Client: What is the target, and where is its site?

Consultant: It is an addiction module antidote protein. The site spans a short strand near its N terminus and neighboring helices and loops, mixing aromatic and charged side chains.

Client: Here is the target: MTTKTTLFDAADYLDTPERQVAYITAALKSGDADFVRDALGLVARARGMADIAKKAGLNRESLYKALGETGNPEFGTVMRIVNALGLTLSARQAPSGPAPKRRRTA

And the starting nanobody, numbered sequentially rather than by an antibody scheme: QWQLVESGGGLVQAGGSLRLSCTASGFTISSYTTGWYRQTAGNEREWVAFIRDNGSTIYADSVKGRFTISRDNAKNTVYLQMNSLKPEDTAVYYCATHDGSFGGKSSWGQGTPVTVSS

Predicted complex (target, then binder):
């Protein structure tokens, strides 16, 4: 009989493309580069780090370092990862009024 | 050792409300992003809401406008206020913290079951 608890893994909860896109979009709207990097890493892991690294033209170790807690990837590297995830980026005008938590536009 | 304990689940009729709590011990919960997740009877695992260390919040589309995540730093606790509950919200709810690496630190709790009857 084991007594260990089940380990939770947030990547298991980003298991559809729609949830992954919504999560990355929320991170981008926050304006926090560390959150964006973490969100890209979590989605990359949910899809498979080895596969995403291959599509981005990186080895797996390089992808881990780029998206890890202390990573500071060049923008070209970020765009290769975004493209490897099958995503494109677009820009919207930020709202000019008060910045409530859940307003429609960032 | 780091622990998170979920509580506040129960049986409620559709349209009702519940507030879930996620209390941390062994670390300061406001230093990390905390999220709520749920696993339904159909074994779907869904993220529900996140609150970041800076207080920013993120919601899944299925719960926007009905659920509110918040934090009380003095009690080292994150809350999920669930209003206008639907039978589809029936699930076991878990909380977890993230340390900024993919995979993050996990809750070792059993979760808190929520049943919404029609």
């Amino acid at each position: 009989m084991t007594t260990k608890t089940t380990l939770f893994d947030a990547a298991d909860y980003l298991d559809t493309p729609e949830r992954q896109v919504a999560y990355i979009t929320a991170a981008l709207k926050s304006g926090d580069a560390d959150f964006v990097r973490d969100a890209l890493g979590l989605v990359a892991r949910a899809r498979g780090m080895a596969d995403i690294a291959k599509k981005a033209g990186l080895n797996r170790e390089s992808l881990y370092k780029a998206l890890g807690e202390t990573g500071n990837p060049e923008f070209g590297t970020v765009m290769r990862i975004v493209n490897a995830l099958g995503l494109t980026l677009s820009a919207r005008q930020a709202p000019s009024g008060p910045a409530p938590k859940r307003r429609r536009t960032a | 050792q780091w622990q998170l304990v979920e509580s506040g689940g129960g049986l409620v009729q559709a349209g009702g409300s519940l507030r879930l709590s996620c209390t941390a011990s062994g670390f300061t919960i406001s230093s990390y992003t905390t999220g709520w997740y749920r696993q339904t009877a159909g074994n779907e695992r869904e993220w529900v809401a996140f609150i970041r260390d800076n207080g920013s919040t993120i919601y899944a589309d299925s719960v926007k406008g009905r659920f509110t995540i918040s934090r009380d730093n003095a009690k080292n606790t994150v809350y999920l206020q669930m209003n206008s509950l639907k039978p589809e919200d029936t699930a076991v709810y878990y909380c977890a913290t993230h340390d900024g690496s993919f995979g993050g630190k996990s809750s070792w709790g059993q979760g808190t079951p929520v049943t919404v009857s029609s």

Consultant: None of these binders has been made or assayed; structures and outcomes alike are predictions. The starting design has no reliable placement on the target.

Client: What does R52L+Y59E+S106L do to the binder?

Consultant: Predicted affinity is lower than the start's. CDR2 loses a positive charge and gains a negative one, while CDR3 gains a leucine. Neither design docks convincingly, so contacts cannot explain the drop.

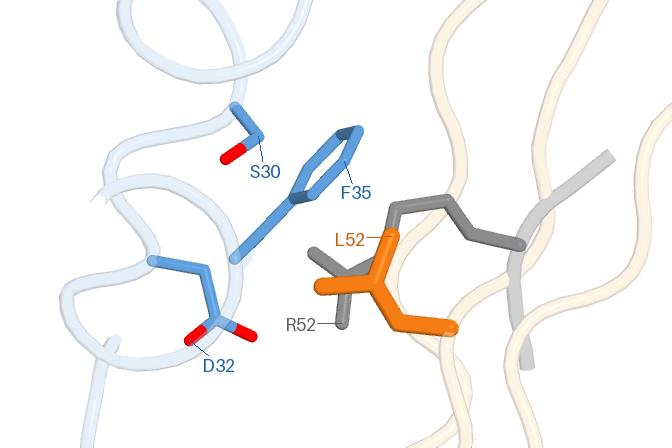
R52L near target S30, D32 and F35, with the old side chain gray, the new one orange and target residues blue. Each close-up shows one of several predicted models, with close polar atoms joined by dashes; the text counts only contacts that most of the models share.

Client: And R52M+S106V?

Consultant: This mutant also has lower predicted affinity, and its placement is uncertain. Both mutants remove binder R52, a possible shared cause that neither isolates.

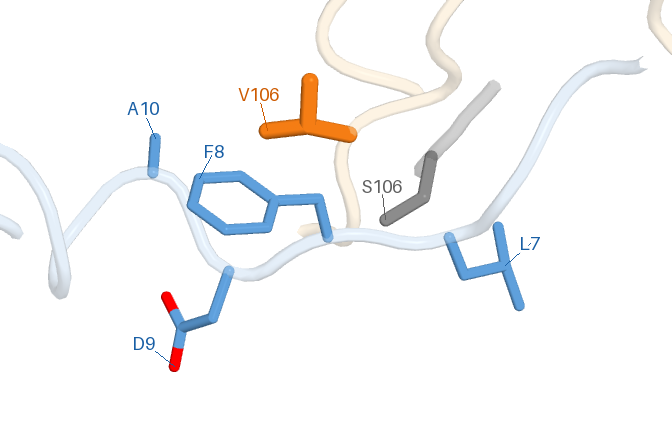
S106V near target L7, F8, D9 and A10.

Client: What about S106L alone?

Consultant: Predicted affinity is higher, making this the current lead. A credible pose emerges, with binder R52 forming salt bridges to target D32, D34 and D38. L106 itself has no consistent partner on the target, so its contacts leave the gain unexplained.

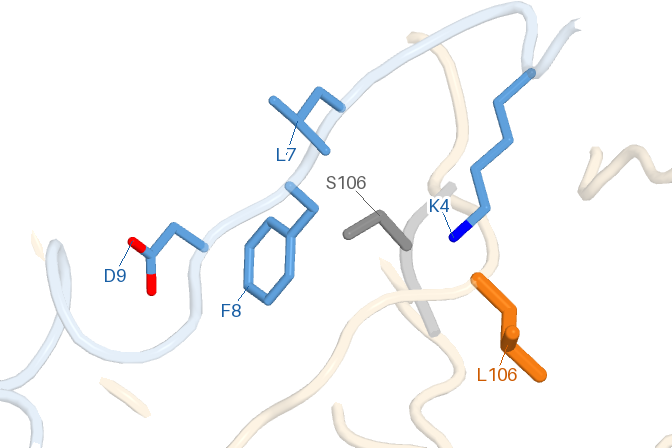
S106L near target K4, L7, F8 and D9.

Client: With L106 carried forward, how does F50P+R52G+S56D fare?

Consultant: Predicted affinity is far lower, and the pose becomes unreliable. In the current lead, all three CDR2 residues rest against target F35, and F50 also meets target Y23. The edits remove an aromatic ring and R52's salt bridges, and put an acid where S56 hydrogen-bonds to target D32. Lost packing and charge repulsion could both contribute.

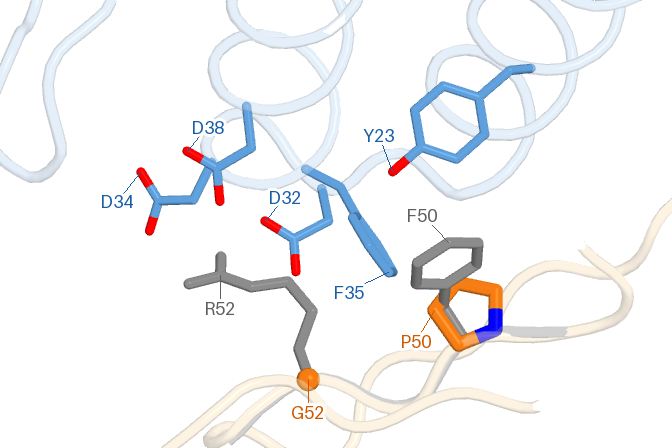
R52G and F50P overlaid on the earlier pose, with target Y23, D32, D34, F35 and D38.

Client: T34S+S56A+F102P?

Consultant: It comes out lower in predicted affinity, with no clear placement. Binder T34 in CDR1 has no stable contact, but alanine at 56 cannot keep serine's hydrogen bond. In CDR3, F102 nestles among target residues including M49, Y64 and L67, and makes a backbone hydrogen bond to target R45. Proline removes the aromatic ring and may distort the loop.

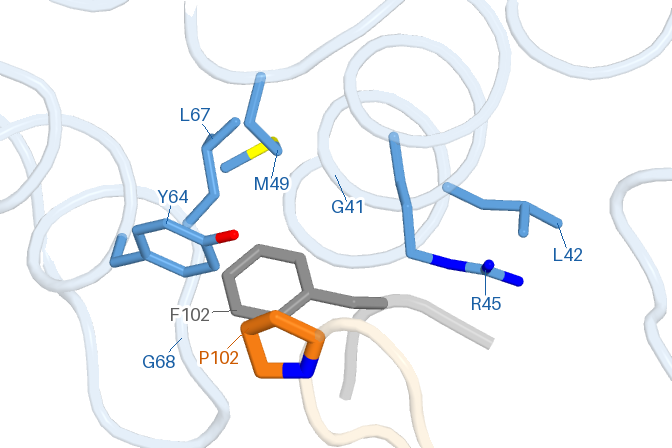
F102P overlaid on the earlier pose, with target R45, M49, Y64 and L67.

Client: What happens with S56W+I58S+L106Y?

Consultant: Predicted affinity falls much lower, and no dependable pose remains. Binder I58 in CDR2 covers target Y23, A26 and F35, a hydrophobic patch that serine probably suits poorly. Tryptophan may also crowd target D32, while tyrosine's effect at 106 cannot be separated out.

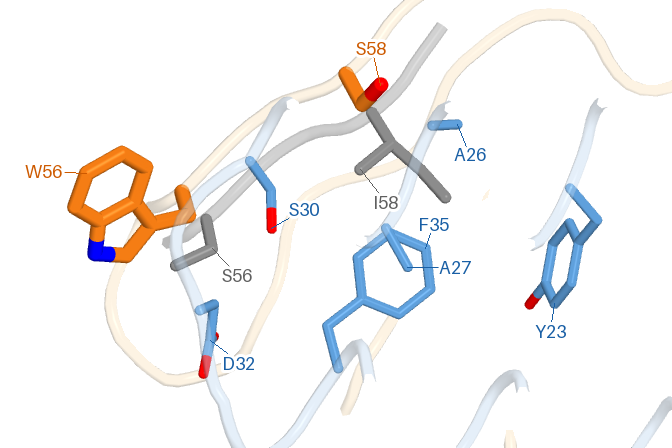
S56W and I58S near target Y23, A26, D32 and F35.

Client: And S56K+F102P+L106S?

Consultant: Again, predicted affinity is far lower. The mutant gives up the serine bonded to target D32, the ring against target Y64 and the leucine that distinguishes the current lead. Lysine could pair with D32, but no trustworthy pose shows it doing so.

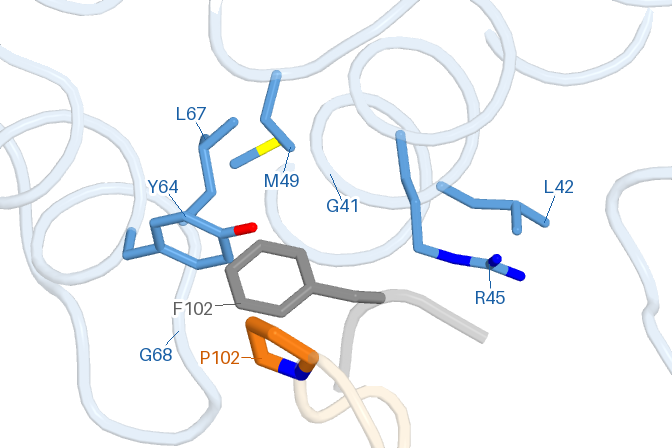
F102P superimposed on the earlier pose, near target M49, Y64 and L67.

Client: How about G100F+L106S?

Consultant: That pair gives much lower predicted affinity. Binder G100 in CDR3 only grazes target D38, and L106 has no lasting contact. Replacing flexible glycine might restrict the loop, and reverting 106 might undo the earlier gain, but the mutant's placement is too uncertain to tell.

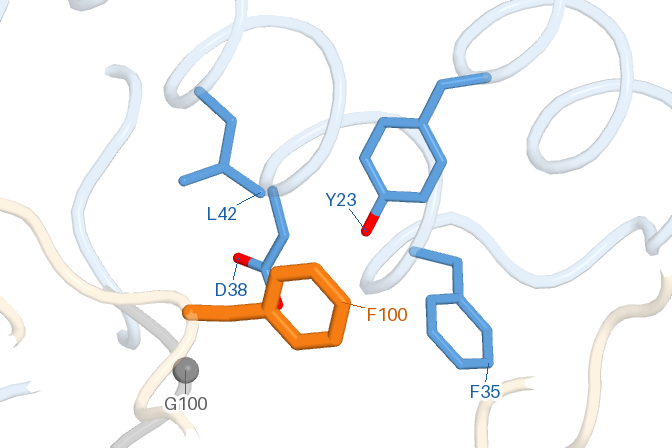
G100F near target Y23, F35, D38 and L42.

Client: What does N54K+S56Y+S107H give?

Consultant: Lower predicted affinity and an unresolved pose. Binder N54 and S56 both hydrogen-bond to target D32 from CDR2, and longer side chains may miss that geometry. Binder S107 in CDR3 has no regular contact to lose.

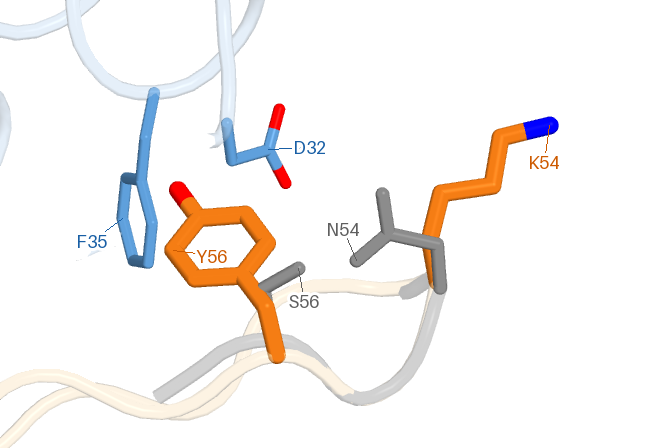
S56Y and N54K overlaid on the earlier pose, with target D32 and F35.

Client: S56A+L106S?

Consultant: Predicted affinity is lower than the current lead's, without a settled pose. Alanine drops the hydroxyl that bonds to target D32, though undoing S106L could account for the decline by itself.

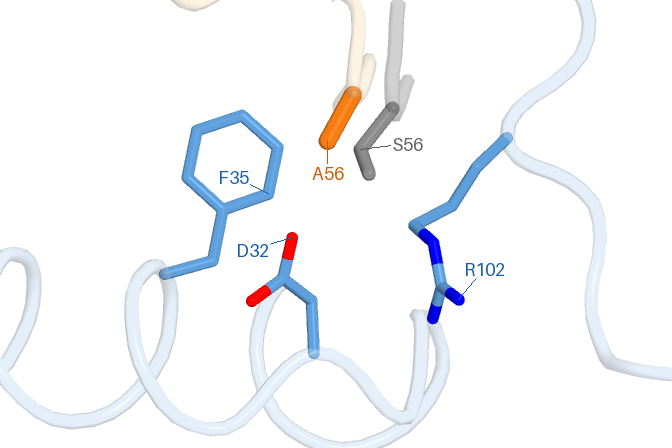
S56A near target D32, F35 and R102.

Client: And S56A+F102P?

Consultant: Here too predicted affinity is lower and the placement doubtful, even with binder T34 and L106 intact. Losing F102's packing against target M49, Y64 and L67 is a plausible cause, but S56A may share the cost.

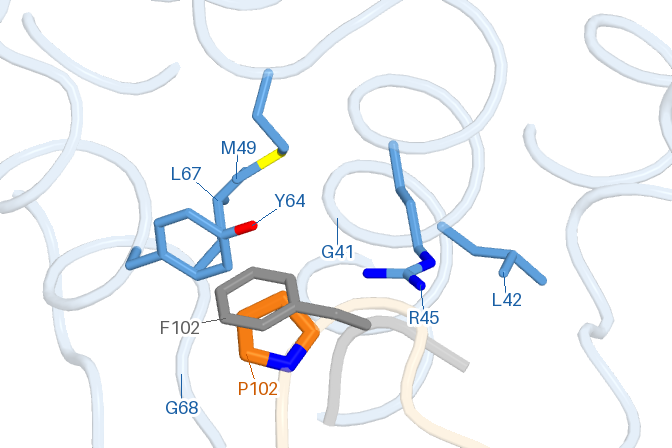
F102P near target R45, M49, Y64 and L67.

Client: How does S56K+F102Y+K105R compare?

Consultant: Its predicted affinity is lower, and its new contacts cannot be read reliably. The CDR3 edits are conservative, yet tyrosine brings a hydroxyl into F102's partly hydrophobic surroundings, and arginine alters the side chain lying against target F8. Lysine also replaces the short hydrogen-bond partner of target D32.

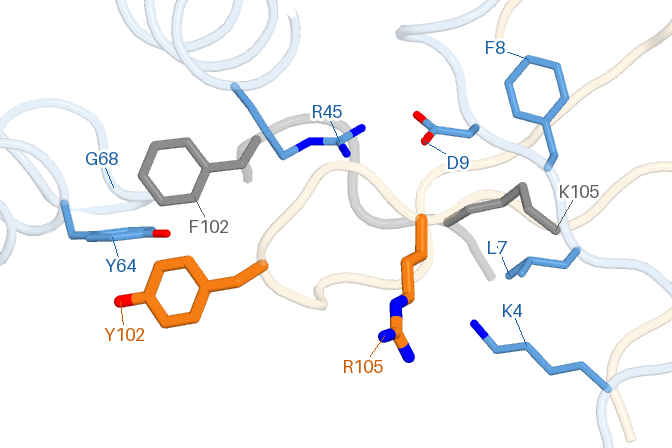
F102Y and K105R overlaid on the earlier pose, with target F8, D9, R45 and Y64.

Client: What about I29F+G100F+L106S?

Consultant: Predicted affinity is far higher, and this becomes the current lead. The pose shifts: binder S106 now lies against target F8 and hydrogen-bonds to it backbone to backbone, binder H98 also meets F8, and F100 brushes target D38 and E69. The gain comes despite binder Y37 leaving target A10 and binder R45 losing its salt bridge to target D12. Like charges also approach, binder E44 nearing target D15 and binder K64 nearing target K29.

Only I29F separates this mutant from G100F+L106S, so it makes the difference in this background. F29 in CDR1, like I29, has no persistent target contact; it may instead shape the binder's loops.

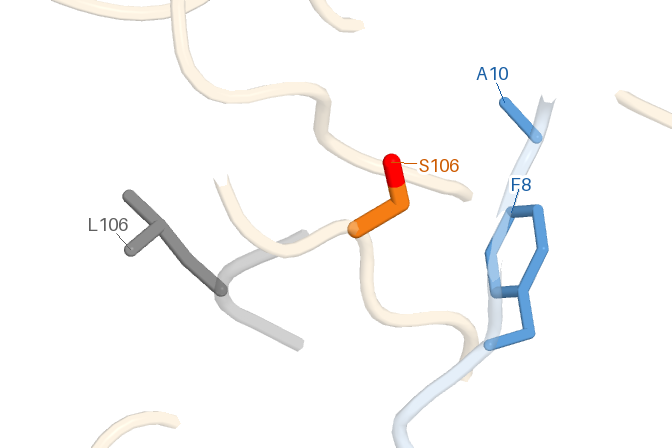
L106S near target F8 and A10, with the old binder overlaid on the new pose.

Client: Keeping those edits, what does S56A+H98Q do?

Consultant: It moves predicted affinity higher, so both edits join the current lead. A56 loses the hydrogen bond to target D32 but still fits against D32 and F35. In CDR3, Q98 trades histidine's contact with target F8 for packing against target A10 and a hydrogen bond to target Y23, which suits its polar amide. Binder F50 leaves Y23, and binder K64 moves away from target K29. The new bond and eased repulsion may outweigh the losses, though neither edit is isolated.

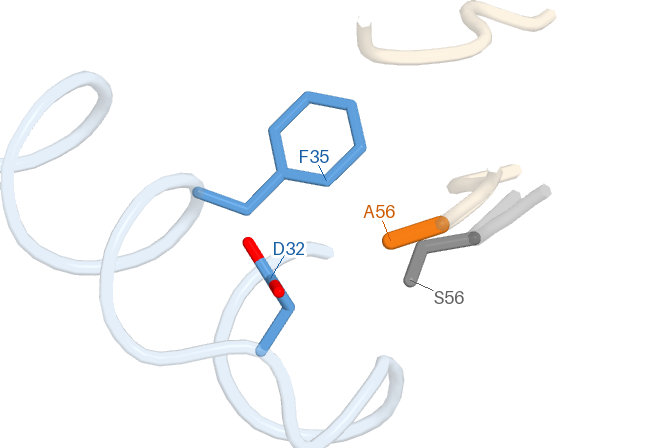
S56A near target D32 and F35.

Client: And G104L?

Consultant: Predicted affinity is far lower. Binder G104 in CDR3 has no consistent contact, whereas leucine reaches target R45. However, binder D61 loses its salt bridge to target K29, and binder K64 approaches that lysine again. The added bulk may disturb the loop and the wider fit.

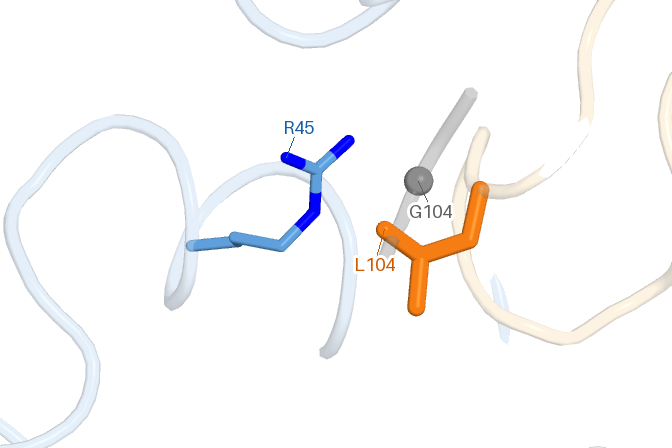
G104L near target R45.

Client: What about F29I+F102P?

Consultant: This mutant's predicted affinity is much lower, and it lacks a convincing pose. Neither phenylalanine steadily touches the target in the current lead, so direct contacts offer no explanation. Reverting F29 may remove its apparent support for the loops, and proline may constrain CDR3.

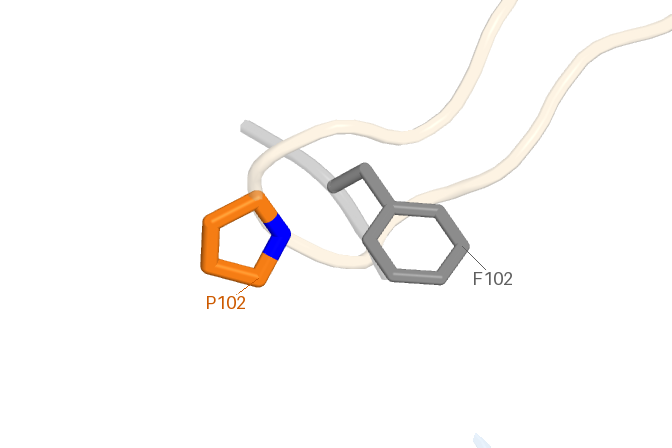
F102P overlaid on the earlier pose, with no target residue close enough to draw.

Client: Which design is best overall?

Consultant: The one carrying I29F+S56A+H98Q+G100F, with serine restored at 106. Its predicted affinity is far higher than the start's, with moderate confidence in the modelled interface. Its sequence is: QWQLVESGGGLVQAGGSLRLSCTASGFTFSSYTTGWYRQTAGNEREWVAFIRDNGATIYADSVKGRFTISRDNAKNTVYLQMNSLKPEDTAVYYCATQDFSFGGKSSWGQGTPVTVSS

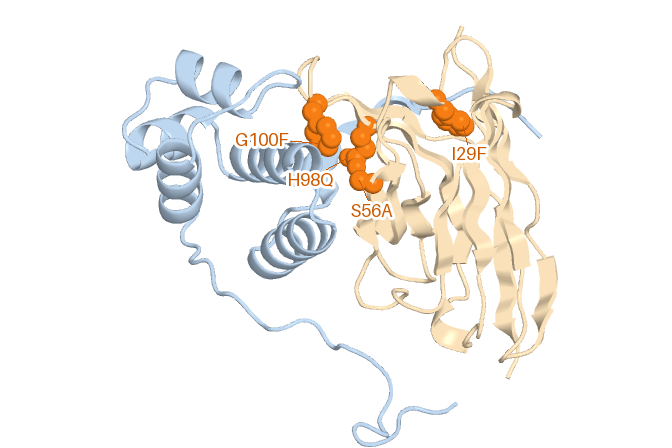
The final complex, with the target pale blue, the binder pale orange and side chains differing from the start as orange spheres.

Client: What does this target want from a binder?

Consultant: The predictions favor hydrophobic cover for target Y23, A26 and F35, shared among binder W47, F50 and I58. Beside it, positive R52 meets target D32, D34 and D38, with polar N54 and a small residue at 56 against D32. Binder S106 and W108 pair through their backbones with target F8 and T6, while binder Y37 and W108 set aromatic rings against F8. Binder Q98 hydrogen-bonds to target Y23, F100 rests on target D38 and L42, and acidic E44 and D61 pair with target R19 and K29.

They also favor aromatic F29, despite its lack of steady contact, and glycine over leucine at 104. Mutants that remove R52, make 58 polar, enlarge 56 or put proline at 102 all have lower predicted affinity, so those edits look worth avoiding, although each appears only in combination.